Engineer: The target is a DNA/RNA-binding protein Alba-like domain-containing protein from Naegleria.

Target sequence: MSTSSNVPQGKQDDNKIQVSATKQSLSFYVYLSKKFLKNNEEIELSGLGSAINTVVSCAEILKNQKLATISKIQTSTVPVSSKNEQSFQKAKIQIYLKKTAGFDAIIQKQEEEQEERKKQKEQK

Starting nanobody, numbered sequentially along the chain: EVQLVESGGGQVETGGSLRLSCQASGSVSTILEIAWFRQRPGKEREFVATILSSDGSTTYGSSVKGRFTISRDNAKSTVYLQMNSLKPEDTAVYYCYADYVGGRSWGQGTQVTVSS

Analyst: All structures and outcomes here come from computation, with nothing measured in an assay.

Engineer: The first design is T58I in CDR2, where the binder's Thr58 only grazes target Lys66. What happens?

Analyst: Predicted binding is essentially unchanged, and the parent stays. Isoleucine grazes Lys66 too, so this side chain probably contributes little.

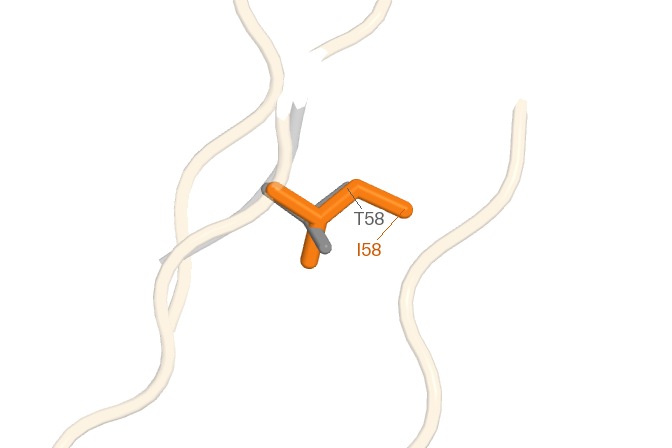
T58I, with the old side chain gray and the new one orange; target residues, blue in these close-ups, are too distant to appear here. Dashes in these pictures mark polar contacts in a single prediction; some don't hold up in repeat predictions, and the text doesn't count them.

Engineer: What about E33D with G102F? In CDR1, Glu33 rests against target Thr100 and Ala101 and hydrogen-bonds to the Ala101 backbone. The binder's Gly102, in CDR3, has no stable contact.

Analyst: The pair comes out far behind in the prediction, with no reliable binding pose. Aspartate's shorter reach or phenylalanine's bulk could be responsible.

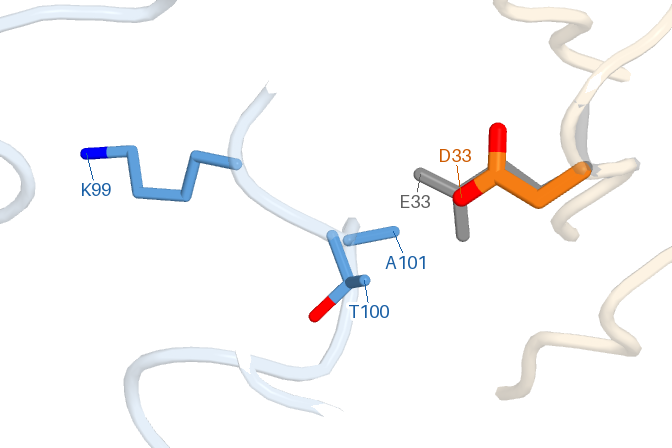
E33D overlaid on the parent's pose, beside target Lys99, Thr100 and Ala101.

Engineer: And R104K? Arg104 in CDR3 lies against target Glu41 and forms a salt bridge with it.

Analyst: Predicted binding is improved, making this the new parent. Lysine keeps the positive charge, the packing and the salt bridge, so the contacts don't explain its advantage.

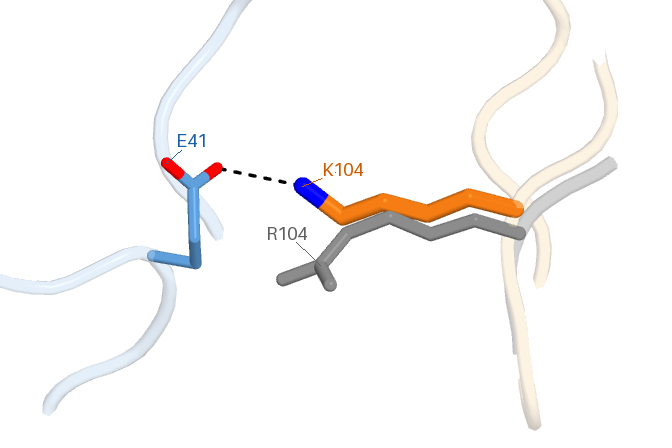
R104K beside target Glu41.

Engineer: Next come L52I and T59G in CDR2. Leu52 touches target Thr69, and Thr59 touches target Ile106.

Analyst: This is expected to be a much weaker binder, and it has no dependable pose. Isoleucine branches closer to the backbone and may fit poorly, while glycine removes a side chain and adds flexibility. Either could matter.

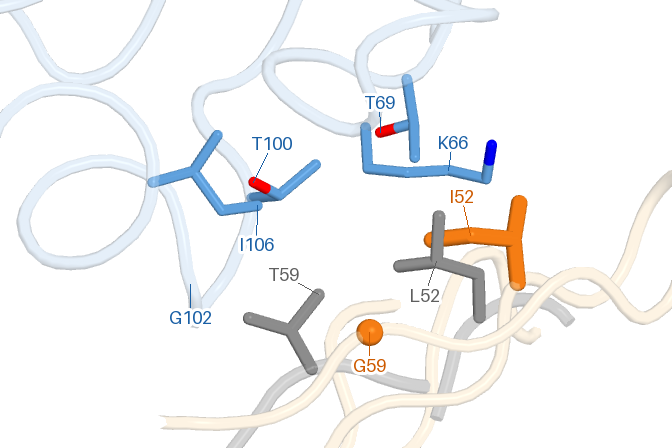
L52I and T59G near target Lys66, Thr69, Thr100, Gly102 and Ile106.

Engineer: How about V28I with D99S? Val28 in CDR1 makes no lasting contact, while Asp99 in CDR3 packs against target Lys98 in a salt bridge.

Analyst: Predicted binding is greatly improved, and both mutations carry forward. Ile28 still has no steady partner. Ser99 hydrogen-bonds to Lys98, and the binder's Gly103 gains a backbone hydrogen bond to that lysine. A small neutral residue may let the loop settle around Lys98, outweighing the lost salt bridge, though a contribution from V28I can't be excluded.

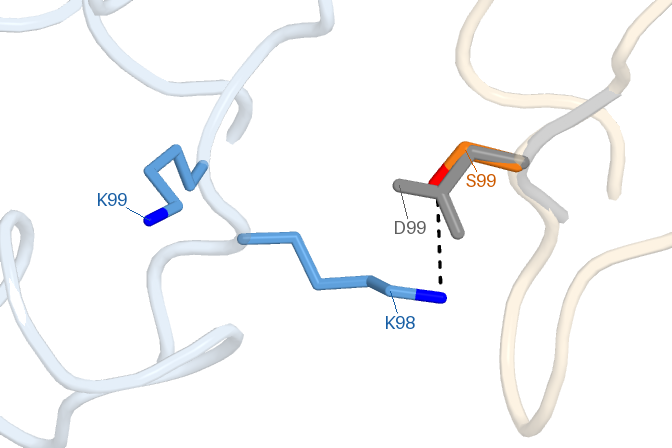
D99S beside target Lys98 and Lys99.

Engineer: What does K104S do? The parent's Lys104 pairs with target Glu41.

Analyst: It is predicted to be damaging, so lysine stays. Serine makes no persistent contact, presumably because it has neither the reach nor the charge for Glu41.

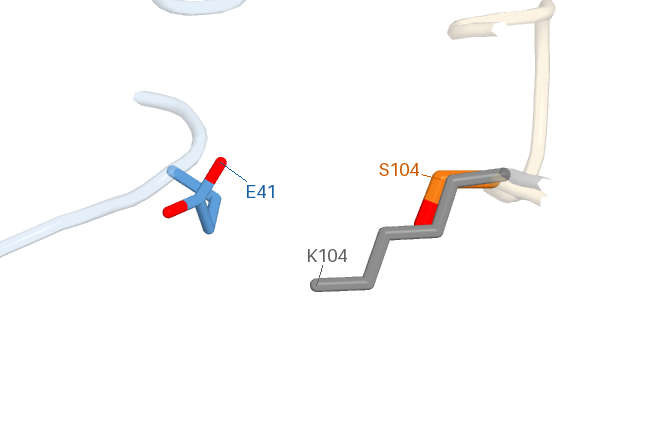
K104S near target Glu41.

Engineer: Now take L52F, T59A and K104R together. Leu52 sits against target Lys66 and Thr69, Thr59 against Ile106, and Lys104 bridges to Glu41.

Analyst: The design comes out ahead in the prediction and becomes the parent. Phe52 keeps both contacts and adds target Thr100, Ala59 merely brushes Lys66, and Arg104 retains the salt bridge. The binder's Leu32 gains packing with Thr69 and its Tyr97 with Ala101, while Ser57 loses its packing with Lys66. The aromatic ring plausibly covers more of this surface, but no single mutation can take the credit.

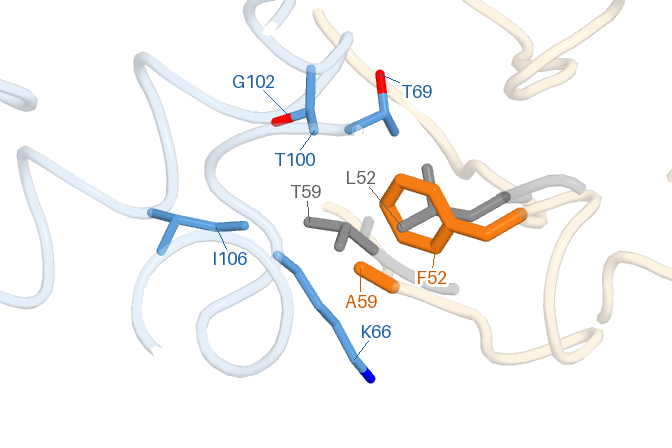
L52F and T59A near target Lys66, Thr69, Thr100, Gly102 and Ile106.

Engineer: What of A35Y, S99N and G103H? The binder's Ala35 lightly touches target Ala101, Ser99 now only skims Lys98, and Gly103 bonds to Lys98 through its backbone.

Analyst: Predicted binding is sharply reduced, and no convincing pose emerges. All three side chains grow, so crowding is a reasonable guess, though its location is unclear.

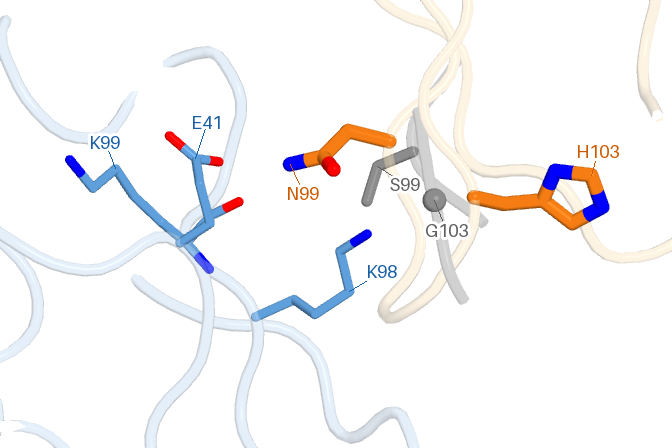
S99N and G103H overlaid on the parent's pose, near target Glu41, Lys98 and Lys99.

Engineer: Then L32I, F52L and G103F? Leu32 in CDR1 lies across target Thr69, Ser71 and Lys98. Phe52 covers Lys66, Thr69 and Thr100, and Gly103 has its backbone bond to Lys98.

Analyst: Together they are predicted to be very damaging, leaving the pose uncertain. Earlier parents accommodate Leu52, so I suspect the altered branching at 32 or the ring replacing Gly103, without being able to separate them.

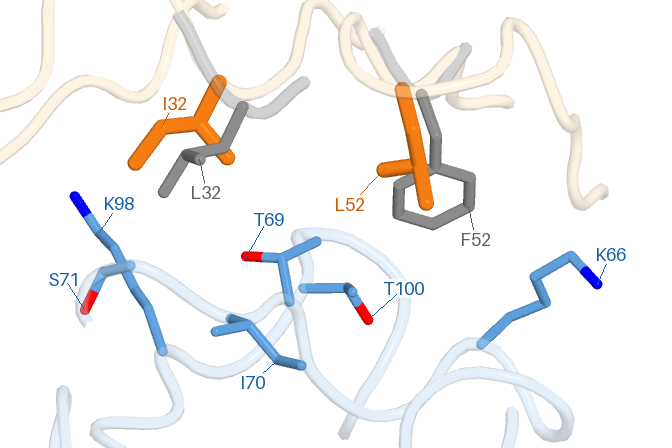
L32I and F52L near target Lys66, Thr69, Ile70, Ser71, Lys98 and Thr100.

Engineer: Another design combines A59K, Y97F and G103E. Ala59 is at the edge of target Lys66, Tyr97 in CDR3 rests on Ala101, and Gly103 hydrogen-bonds to Lys98.

Analyst: It falls far behind the parent in the prediction. Lys59 reaches target Ile106, Phe97 keeps Ala101, and the binder's Ser57 gains a hydrogen bond to Lys66. But Glu103 hardly touches Lys98, despite their opposite charges. The binder's Thr58 also loses a backbone bond to Lys66, and Leu32 leaves Thr69. The CDR3 loop may need glycine's flexibility, although the other mutations confound that reading.

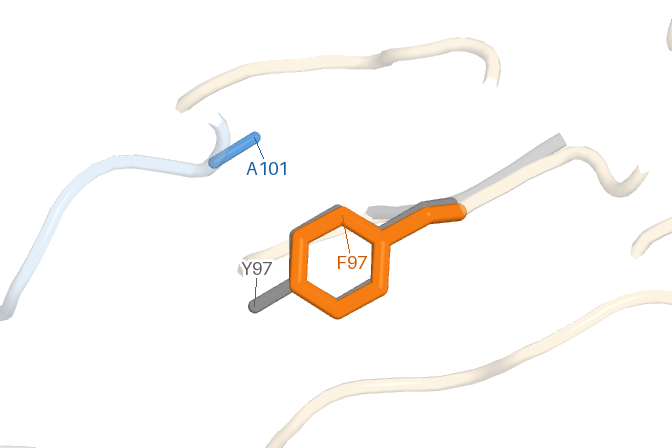
Y97F beside target Ala101.

Engineer: How do E33K and S57Y fare? Glu33 holds target Thr100 and Ala101, and Ser57 in CDR2 makes slight contact with Lys66.

Analyst: A far weaker binder is expected, and it adopts a different pose. Lys33 forms a salt bridge with target Glu116 and a hydrogen bond with Gln120, while Tyr57 lies against Arg117. Reversing the charge may disfavor the original lysine-rich site, and the new contacts apparently don't compensate.

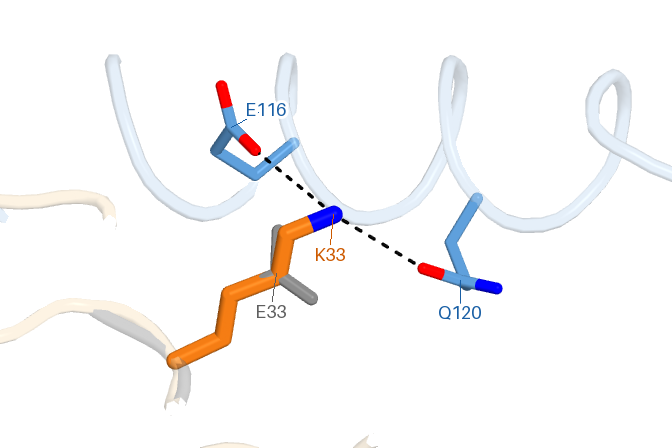
E33K near target Glu116 and Gln120, with the parent overlaid on the variant's pose.

Engineer: Consider A35D, T50L and F52Y. The binder's Ala35 and Thr50 both just brush target Ala101, and Phe52 spans Lys66, Thr69 and Thr100.

Analyst: Predicted binding drops steeply, with no trustworthy pose. A charge or a larger side chain close to Ala101 could be disruptive, as could the added hydroxyl at 52.

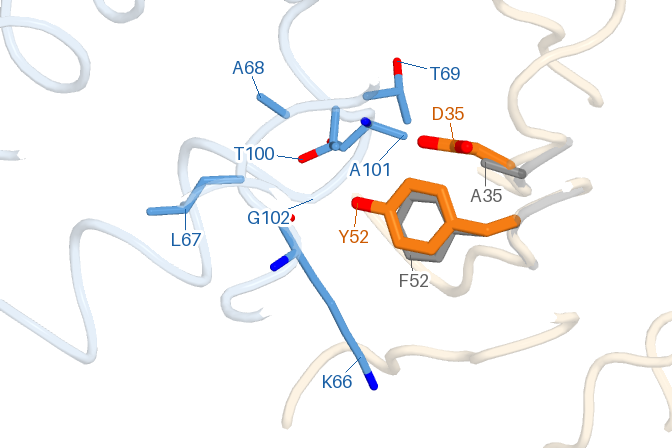
F52Y and A35D overlaid on the parent's pose, near target Lys66, Leu67, Ala68, Thr69, Thr100, Ala101 and Gly102.

Engineer: What about E33Q with F52M? Both original residues touch target Thr100, with Glu33 also on Ala101 and Phe52 on Lys66 and Thr69.

Analyst: This pair is predicted to be highly damaging. Gln33 keeps its packing and hydrogen-bonds to the backbones of target Lys99 and Ala101, but Met52 retains only Thr100. Losing the charge, the broad ring or both may outweigh the extra hydrogen bond.

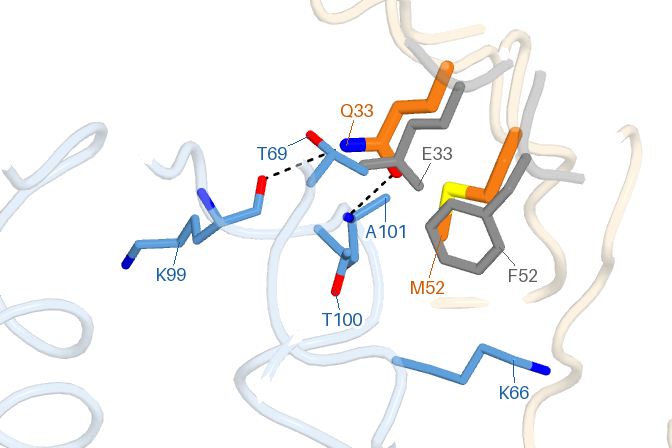
E33Q and F52M near target Lys66, Thr69, Lys99, Thr100 and Ala101.

Engineer: And F52L with S99W? Phe52 packs against target Lys66, Thr69 and Thr100, while the binder's Ser99 sits at the fringe of Lys98.

Analyst: The prediction puts it far behind and gives no settled pose. Since leucine is workable at 52 in earlier parents, tryptophan crowding the CDR3 loop is the likelier cause, though it isn't tested alone.

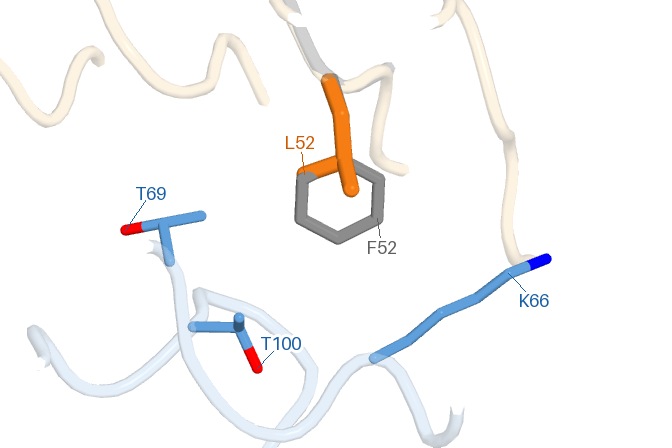
F52L overlaid on the parent's pose, near target Lys66, Thr69 and Thr100.

Engineer: What does E33D do by itself? Glu33 has its packing against target Thr100 and Ala101, plus the bond to the Ala101 backbone.

Analyst: Predicted binding is reduced. Asp33 keeps the hydrogen bond but loses the packing. The binder's Phe47 gains target Ala105, but Leu32 leaves Thr69, and both Tyr100 and Gly103 lose their backbone bonds to Lys98. Maintaining that hydrogen bond with a shorter side chain may pull the rest of the interface out of line.

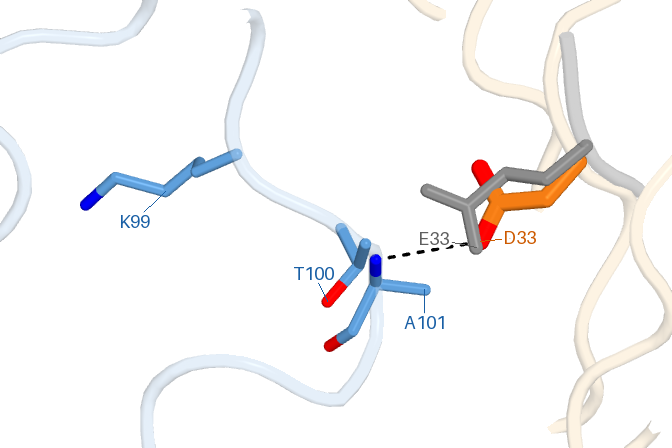
E33D beside target Lys99, Thr100 and Ala101.

Engineer: And E33Q alone, replacing the same glutamate at target Thr100 and Ala101?

Analyst: It is expected to be a much weaker binder. Gln33 keeps both interactions with Ala101 but loses Thr100. On the binder, Asp55 gains a salt bridge to Lys66 and Ala59 reaches Ile106. However, Leu32 loses Ser71, Phe52 loses Thr69, Thr58 loses its backbone bond to Lys66, and Arg104 approaches the like-charged Lys98. Glutamine is nearly the same size as glutamate, so the carboxylate itself seems to help position the binder.

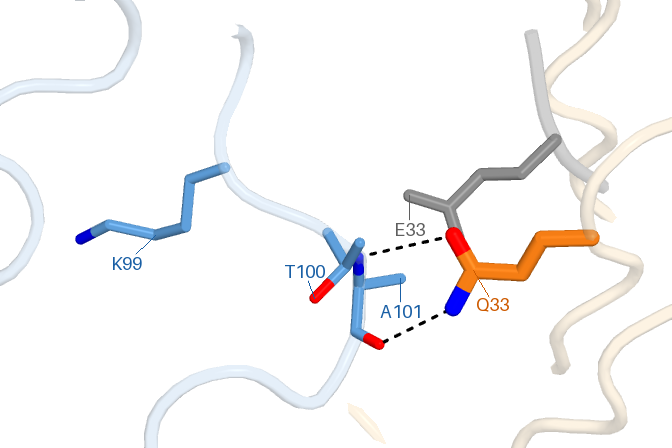
E33Q beside target Lys99, Thr100 and Ala101.

Engineer: What happens with E33Y, again starting from Glu33's hold on target Thr100 and Ala101?

Analyst: It comes out behind in the prediction, though less severely than glutamine, and the pose shifts. Tyr33 keeps those contacts, including the hydrogen bond, and adds target Thr69. The binder's Phe52 and Ala59 reach Ile106, and Asp55 pairs with Lys66. Meanwhile Leu32 loses Ser71, Phe52 loses Thr69 and Thr58 loses its bond to Lys66. The ring's packing may partly offset the missing charge while displacing its neighbors.

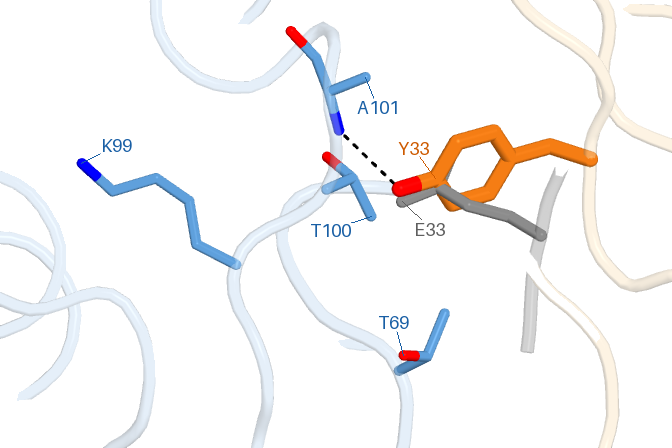
E33Y beside target Thr69, Lys99, Thr100 and Ala101.

Engineer: Which design is best overall?

Analyst: The one carrying V28I, L52F, T59A and D99S, with position 104 back at arginine. Its modelled interface is confident, and its predicted binding is greatly improved over the start.

Final sequence: EVQLVESGGGQVETGGSLRLSCQASGSISTILEIAWFRQRPGKEREFVATIFSSDGSTAYGSSVKGRFTISRDNAKSTVYLQMNSLKPEDTAVYYCYASYVGGRSWGQGTQVTVSS

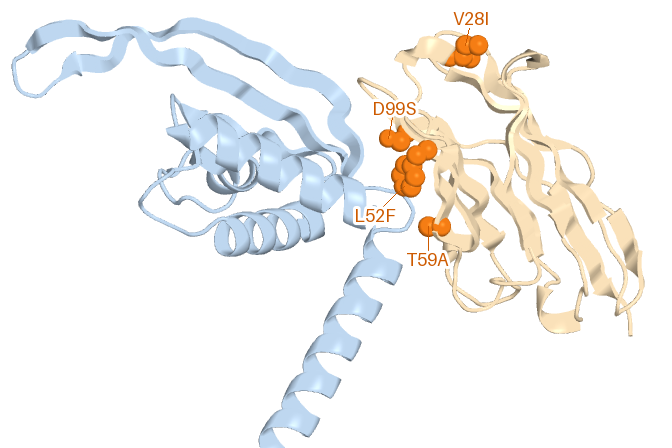
The whole final complex, with the target pale blue, the binder pale orange and side chains that differ from the start as orange spheres.

Engineer: So what does this target want from a binder?

Analyst: The predictions favor glutamate at binder position 33, with the length and charge to sit against target Thr100 and Ala101 and bond to the backbone there. The binder's Phe37, Phe47 and Tyr97 surround Ala101 with aromatic side chains. Nonpolar packing also comes from Leu32, across target Thr69, Ser71 and Lys98, and from Phe52, across Lys66, Thr69 and Thr100.

In CDR3, they favor a small serine at 99 and glycine at 103, with the backbones of Tyr100 and Gly103 bonding to target Lys98. Position 104 suits a long, positive side chain, lysine or arginine, to meet target Glu41.

They argue against replacing Glu33 or removing the charge at 104. Larger residues at binder positions 35, 99 and 103 also look risky, although that evidence comes only from combined mutations.